# Substitutions in a nanobody designed against an acylphosphatase

The target was acylphosphatase from Vagococcus acidifermentans, a small enzyme that hydrolyzes acyl phosphates. The site comprised its N-terminal loop, parts of its helices and a neighboring strand.

Target sequence: MPDFPETELIAKRLIFSGNVQGVGFRQQFSLIAKKVGVTGWVRNLPDGRVESLVQGTEEKIAFLISYMQQQKRLFIRDVAEEQRDVSSELSHFSILY

Starting nanobody sequence: EVQLVESGGGLVQAGGSLRLSCAASGRNFSTMLLGWFRQAPGKERTFVARISSNSGSTYYADSVKGRFTISRDNAKNTVYLQMNSLKPEDTAIYYCAARKLLPGGKKITYWGQGTQVTVSS

This is the structural model for those sequences.
């Protein structure tokens, strides 16, 4: 049974805007990231946005973003994405405070 | 519960063009990895092209780079393969494929029944 070719590891900086703080965003994001095998971190920004650095295959990162966008209790107005270099030092997923 | 139906195959002269379509039924089309594979007579089914769900990032087999273009229309639940500069060696049954990632990390791949493309010299 053929399968899609292996996708390369990529890294992205994500910025989530909307009603995203104080609603369990970071905890949910971390949970799903760990379940699908995305490494990196997530944190609140002082301006009310949520920032994350994610590393994984494109499919896993896309799933993570889409999953969060489907959560009704989280109102995500916008997701900005910037490509970043892959780092071997990102071996797990953490919430930064 | 995802069904995929290919169309647009046929007989075409070398150097010509065809556009394949794959209509998907079911939910969550916009979150799936989509692609095309092909099986030439007497050969194994091989990868042709894929397109990601979120960014629309594409990836092609070396044999088709620069000649084939994959695209998707999430509003119509359809993925396309534009095939230009066709060669006799592109003759194959072309299969649409979709891969769904489940929350537990498990993957499910769905296949269409295929559409025949024949390129004559």
């Amino acid at each position: 049974m053929p399968d899609f070719p292996e996708t390369e590891l990529i890294a992205k900086r994500l910025i989530f805007s909307g009603n995203v703080q104080g609603v369990g965003f970071r905890q949910q994001f971390s949970l799903i990231a760990k379940k699908v095998g995305v490494t990196g971190w997530v944190r609140n920004l002082p301006d009310g946005r949520v920032e994350s650095l994610v590393q994984g295959t494109e499919e896993k990162i896309a799933f993570l973003i889409s999953y969060m966008q489907q959560q009704k209790r989280l109102f995500i107005r916008d997701v900005a994405e910037e490509q970043r270099d892959v780092s071997s030092e990102l071996s797990h997923f953490s919430i930064l405070y | 519960e995802v069904q995929l139906v290919e169309s647009g195959g046929g007989l075409v002269q070398a150097g010509g063009s065809l556009r394949l379509s794959c209509a998907a039924s079911g939910r969550n089309f916009s979150t799936m990895l989509l692609g095309w594979f092909r099986q030439a007579p007497g050969k194994e089914r091989t990868f042709v092209a894929r397109i990601s769900s979120n960014s629309g990032s594409t990836y092609y087999a070396d044999s088709v780079k620069g000649r084939f273009t994959i695209s998707r229309d999430n509003a119509k639940n359809t993925v396309y393969l534009q095939m230009n500069s066709l060669k006799p060696e592109d003759t194959a049954i072309y299969y649409c494929a979709a891969r769904k990632l489940l929350p537990g990390g498990k993957k499910i791949t769905y296949w269409g029944q295929g559409t025949q493309v024949t390129v004559s010299s």

Residues are numbered sequentially along each chain, without an antibody numbering scheme. Nothing was measured in the laboratory: all structures and effects are computational predictions.

In the starting model, binder L33, F37, F47, R50, A97 and R99 surrounded target F4. Binder R99 also formed salt bridges with target D3 and E59, while the CDR2 serines S52 and S55 hydrogen-bonded to target E58. In CDR3, L101 and P103 rested against target F63. Each candidate was built on the best design so far and compared with it.

## 1. S55->L

The CDR2 substitution S55->L was predicted to leave the stability of the complex essentially unchanged. Serine had hydrogen-bonded to target E58. Leucine bonded to E58 through its backbone and lay against target K12, which may have offset the missing hydroxyl. It was not retained.

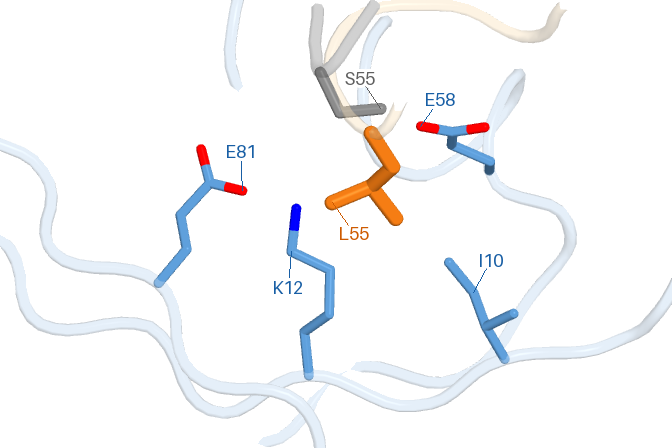
Binder S55->L near target K12 and E58, with the old side chain gray, the new one orange and target residues blue. Throughout, dashed lines are the polar contacts of just the one model drawn; the description keeps to bonds found in a majority of the models.

## 2. S57->L

Also in CDR2, S57->L had no appreciable effect on predicted stability. Serine had only grazed target E58, and leucine only grazed target E8, so the larger side chain apparently found little to bury. The starting design was kept.

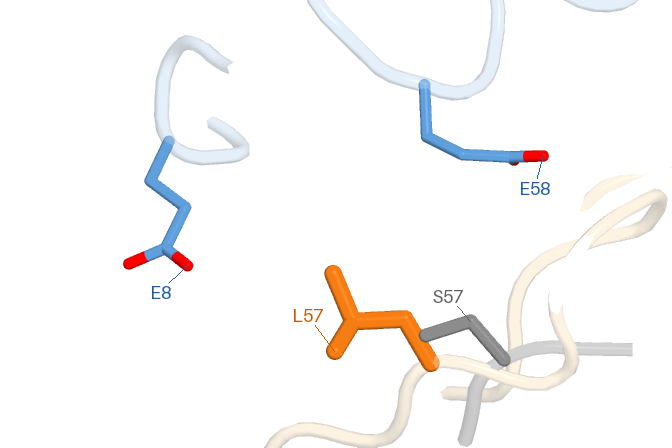
Binder S57->L with target E8 and E58.

## 3. G35->I

At the end of CDR1, G35->I was predicted to destabilize the complex and was discarded. Glycine had made marginal contact with target F4. The candidate could not be placed reliably on the target, so its contacts are unknown, but a branched side chain may have crowded the space around F4.

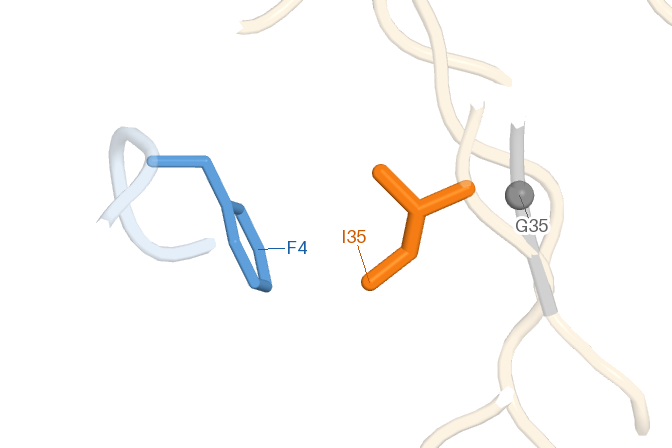
Binder G35->I with target F4.

## 4. S57->R

With S57->R in CDR2, predicted stability stayed about level. Arginine could in principle pair with target E58, which serine had brushed, but the binding geometry was too uncertain to show such a bridge. Serine remained in place.

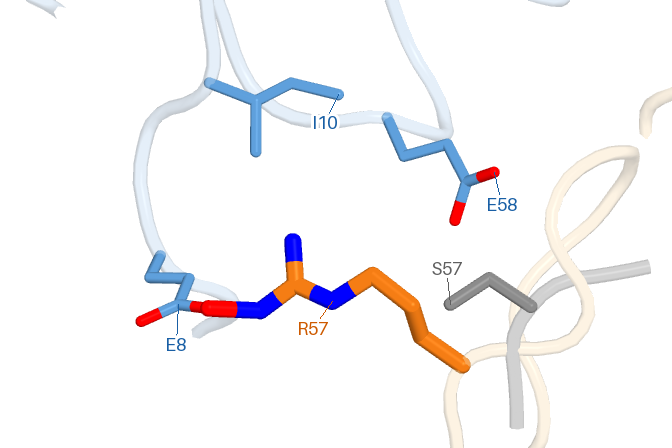
Binder S57->R with target E8, I10 and E58.

## 5. S53->A and N54->S

Together, the CDR2 substitutions S53->A and N54->S were predicted to be neutral. Both original residues had lightly touched target A62, and N54 also target E81. A53 made no persistent contact, whereas S54 hydrogen-bonded to target E58. That bond brought no net gain in this pairing, which was not kept.

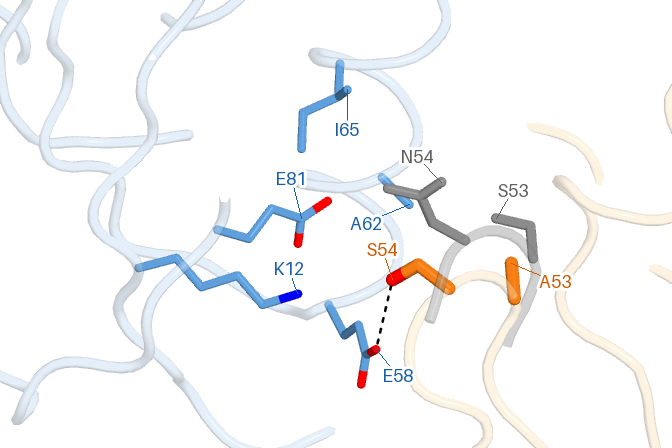
Binder S53->A and N54->S with target K12, E58, A62 and E81.

## 6. N54->S and G104->D

Combining N54->S in CDR2 with G104->D in CDR3 was predicted to stabilize the complex greatly. S54 again traded the asparagine's faint contacts for a hydrogen bond to target E58. D104, like glycine, only skimmed target K35, although its charge could complement the lysine or its side chain could restrict the loop. Neither substitution was tested alone, so the gain belongs to the pair. This candidate became the best design so far.

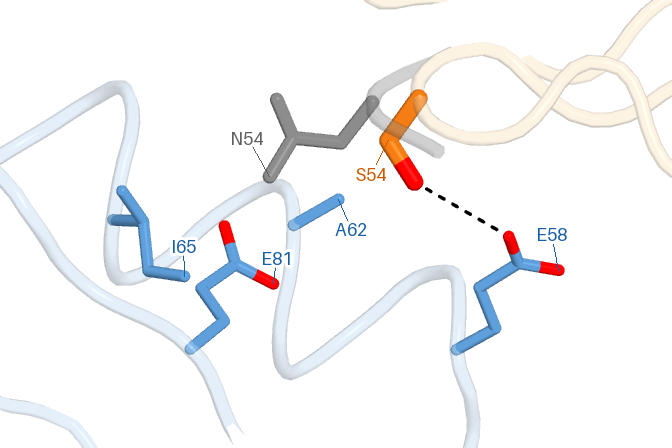
Binder N54->S with target E58, A62, I65 and E81.

## 7. L34->M

Predicted stability hardly moved with L34->M in CDR1. Both residues had only a glancing contact with target F4. This position usually points into the nanobody core, where either hydrophobic side chain plausibly fits. Leucine was kept.

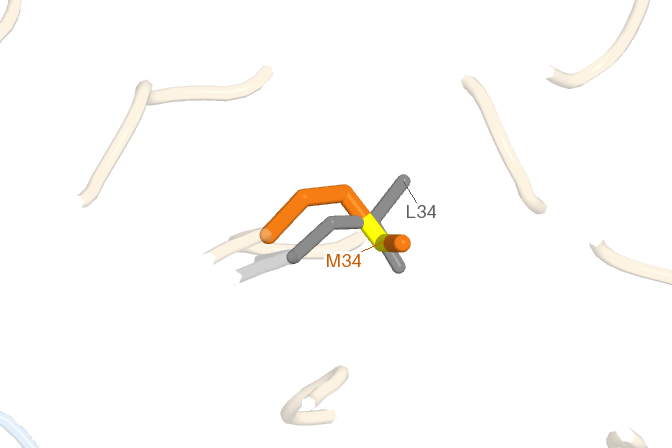
Binder L34->M, with no target residue close enough to be drawn.

## 8. L101->N, L102->W and P103->Q

The CDR3 substitutions L101->N, L102->W and P103->Q were predicted to destabilize the complex severely. Binder L101 had lain against target E59, K60 and F63, P103 against target F63 and Y67, and L102 at the fringe of target V36 and F63. No dependable binding geometry emerged. Polar amides probably suited this largely hydrophobic patch poorly, although the bulky tryptophan may also have contributed. All were dropped.

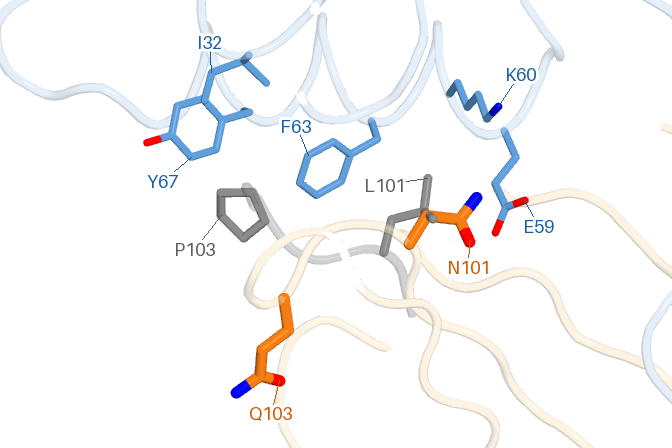
Binder L101->N and P103->Q, laid onto the earlier design's pose, with target E59, K60, F63 and Y67.

## 9. S54->T

S54->T in CDR2 was predicted neither to stabilize nor to destabilize the complex. Threonine preserved the hydrogen bond to target E58, as its hydroxyl would allow, while binder L33 lost contact with target E59. Serine was carried forward.

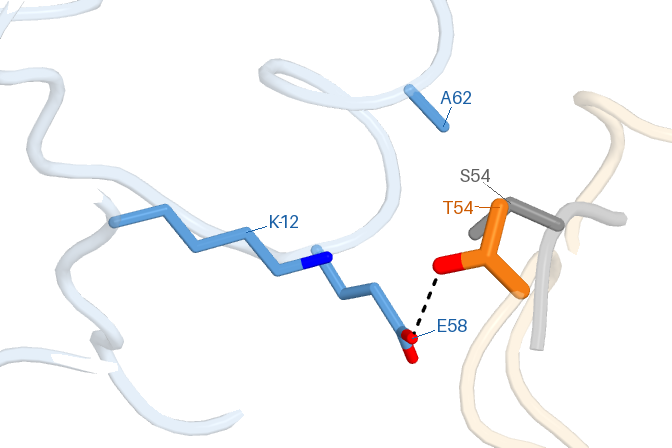
Binder S54->T with target K12, E58 and A62.

## 10. A97->T, R99->G and L101->V

A large predicted destabilization followed A97->T, R99->G and L101->V in CDR3. T97 still met target F4, and V101 kept target E59 and F63 while exchanging K60 for V36. G99, however, lost the salt bridges to target D3 and E59 and most of the contact with F4. Binder F37, R45 and P103 also lost contacts, while T31, R50 and S53 gained some. Removing the arginine was a likely cause, though not an isolated one. The candidate was rejected.

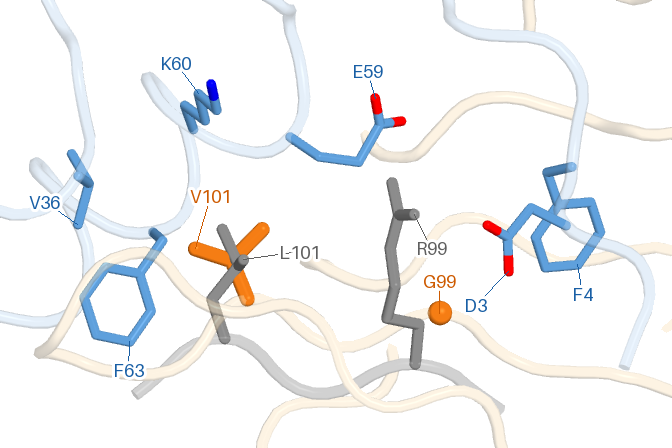
Binder R99->G and L101->V with target D3, F4, E59 and F63.

## 11. D104->E and G105->T

In CDR3, D104->E with G105->T was predicted to destabilize the complex strongly. E104 stayed at the margin of target K35, and T105 lost the glycine's slight contact with target K35 and V36. Farther away, binder S52 and S54 lost their hydrogen bonds to target E58, although binder R50 gained a salt bridge to target E59. The local contacts explain little, and an altered loop shape may have shifted the nanobody. Neither substitution was kept.

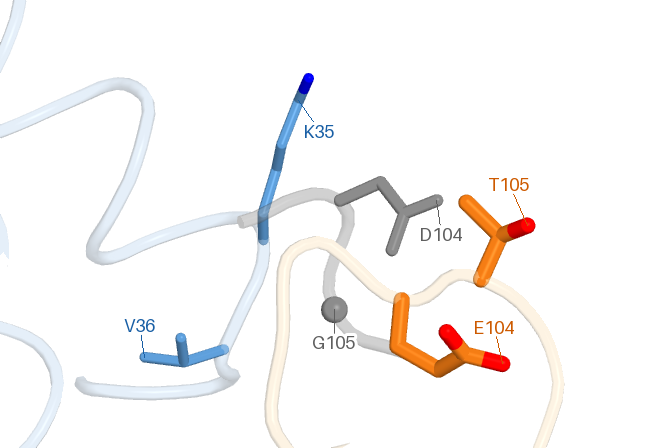
Binder D104->E and G105->T with target K35 and V36.

## 12. L33->I, L101->S and K107->L

L33->I in CDR1, together with L101->S and K107->L in CDR3, was predicted to destabilize the complex. I33 added target E58 to its contacts, and L107 reached target E59 where lysine had lacked a regular partner. The smaller S101 lost target F63, and binder P103 lost target Y67. In CDR2, hydrogen bonds to target E58 moved from S54 and S55 to S53. Poorer coverage of the aromatic residues may have outweighed the additions, and the candidate was set aside.

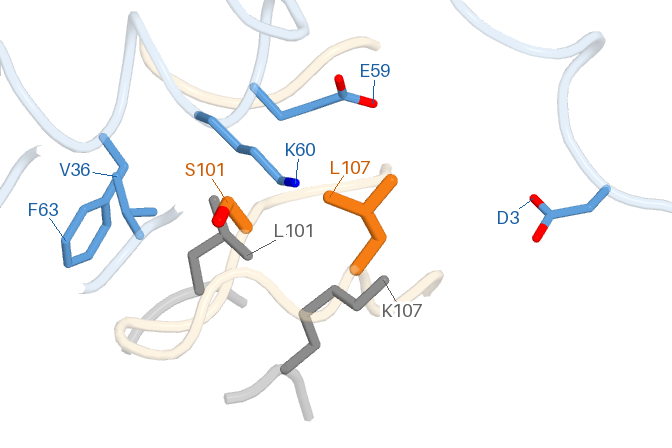
Binder L101->S and K107->L with target E59, K60 and F63.

## 13. L102->Y

On its own, L102->Y in CDR3 was predicted to stabilize the complex, giving a new best design so far. Tyrosine, like leucine, made only slight contact with target V36 and F63. The contacts therefore do not account for the gain, which might reflect a better-supported loop.

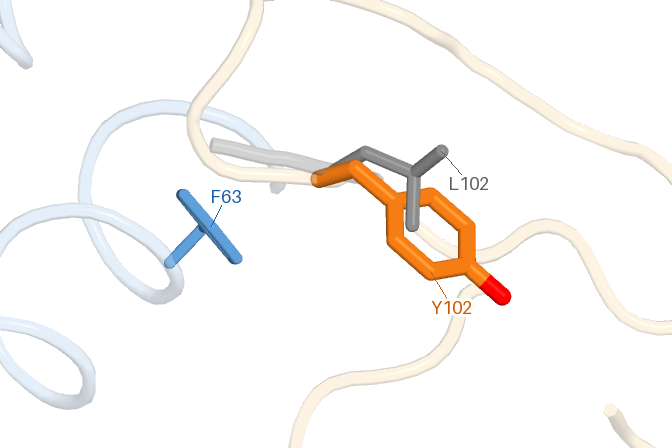
Binder L102->Y with target F63.

## 14. N28->W and G105->M

Pairing N28->W in CDR1 with G105->M in CDR3 produced a marked predicted destabilization. Tryptophan lost the asparagine's hydrogen bond to target Q70 and found no lasting partner. Methionine pressed against target K35, V36 and F63, much more closely than glycine, but binder L101 lost target E59 and P103 lost target Y67. The added bulk may have displaced the loop. The pair was discarded.

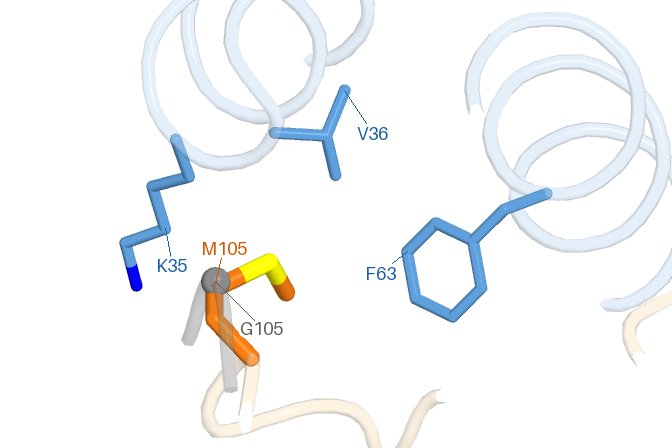
Binder G105->M with target K35, V36 and F63.

## 15. N28->L, G35->E and A97->L

N28->L and G35->E in CDR1, with A97->L in CDR3, were predicted to destabilize the complex substantially, and none was kept. The candidate's position on the target was uncertain. Leucine could not reproduce the N28 side-chain hydrogen bond to target Q70. The other substitutions enlarged small residues beside target F4, one adding a charge, so crowding was a plausible factor, as with G35->I.

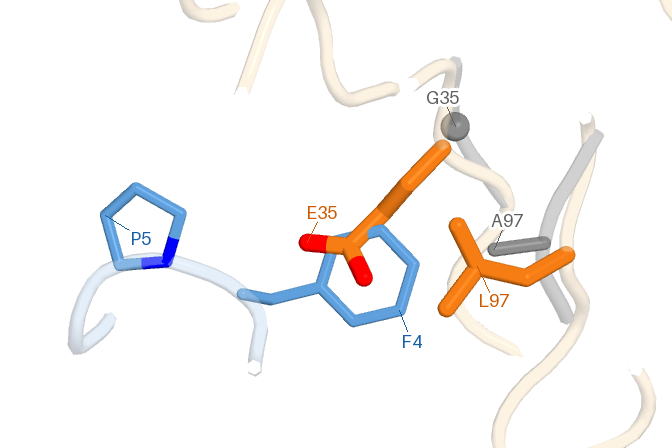
Binder G35->E and A97->L, laid onto the earlier design's pose, with target F4 and P5.

## 16. T31->S and P103->L

The candidate carrying T31->S in CDR1 and P103->L in CDR3 was predicted to be far less stable in complex. Residue 31 remained in light contact around target S66. L103 kept target F63 but exchanged Y67 for I32 and K35, and binder L101 lost target E59. New polar contacts from binder R50, S54 and K107 did not compensate. The proline ring may have been holding CDR3 in shape, and both original residues were kept.

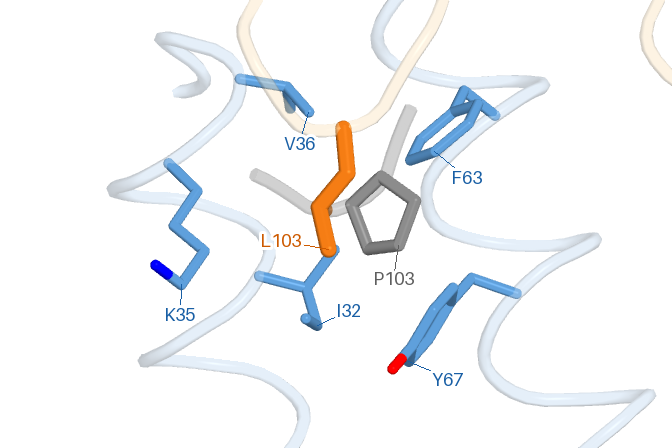
Binder P103->L with target I32, K35, F63 and Y67.

## 17. L101->Y, I108->V and T109->V

The CDR3 substitutions L101->Y, I108->V and T109->V were predicted to stabilize the complex. Y101 kept target E59, K60 and F63 and added V36, consistent with a broad ring covering more of the helical surface. Residue 108 still made no regular contact, and residue 109 still grazed target D3 and F4. Binder T31 gained target A62 and F63, and L33 gained target T7, while S54 lost a hydrogen bond to target E58. The tyrosine's share of the gain was not isolated. All three entered the best design so far.

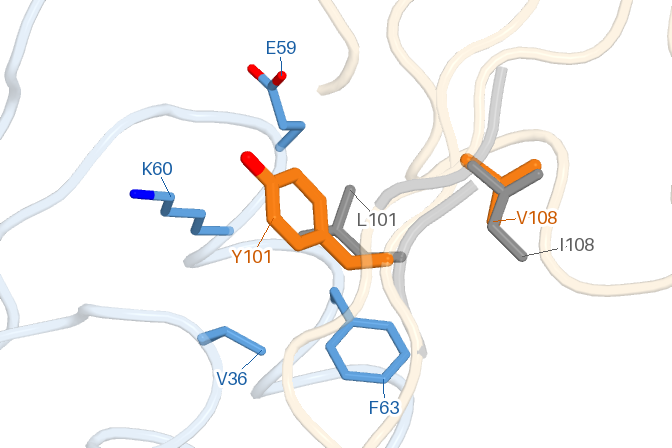
Binder L101->Y and I108->V with target V36, E59, K60 and F63.

## 18. R50->P

Introducing R50->P in CDR2 was predicted to destabilize the complex. Arginine had lain along target F4 and T7 and hydrogen-bonded to the backbone of target P5 and E6. Proline, which cannot donate such bonds, kept only F4 and may also have strained its own strand. Binder L33 lost target T7 and R45 lost target M1, while S54 regained its bond to target E58. Arginine was retained.

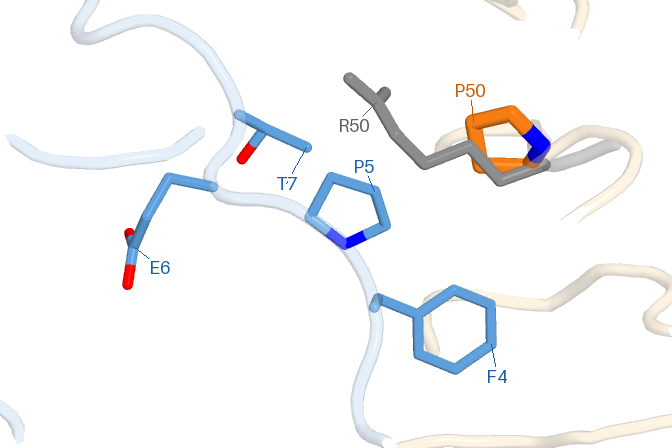
Binder R50->P with target F4, P5, E6 and T7.

## The final design and the target's preferences

Candidate 17 was the best overall, carrying N54->S, L101->Y, L102->Y, G104->D, I108->V and T109->V. Its complex was predicted to be far more stable than the starting one, with a confidently modelled interface.

Final nanobody sequence: EVQLVESGGGLVQAGGSLRLSCAASGRNFSTMLLGWFRQAPGKERTFVARISSSSGSTYYADSVKGRFTISRDNAKNTVYLQMNSLKPEDTAIYYCAARKYYPDGKKVVYWGQGTQVTVSS

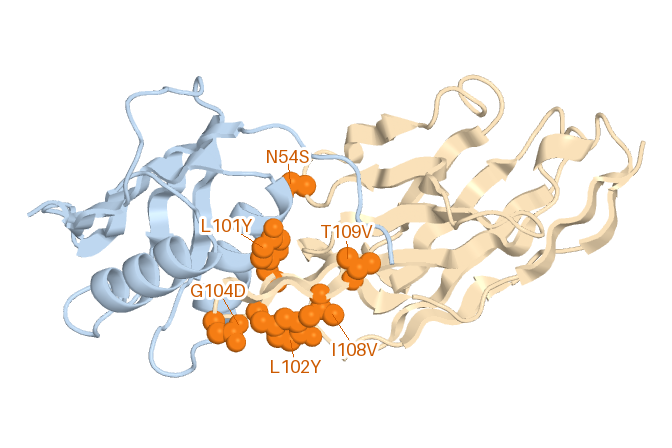
The final complex, with the target pale blue, the binder pale orange and side chains that differ from the start as orange spheres.

At the target's N-terminal loop, the predictions favored enclosing F4 with binder L33, F37 and A97, leaving glycine at binder position 35. Framework R45, F47 and W111 covered the neighboring target M1, P2 and P5. Long, basic side chains suited this region: binder R50 bonded to the loop's backbone, and R99 bridged target D3 and E59.

On the helices, the predictions favored tyrosine at binder position 101 and proline at 103 over the patch around target F63, with tyrosine at 102, aspartate at 104 and glycine at 105. Small hydroxyl-bearing residues at binder positions 52, 54 and 55 suited target E58, and binder R27 and N28 hydrogen-bonded to target Q70. The tested substitutions at binder positions 34, 55 and 57 made little difference.

The predictions disfavored bulk at binder position 35 and proline at 50. They also disfavored candidates that removed binder N28, R99, P103 or G105, or shrank residue 101, although those substitutions were tested only in combinations.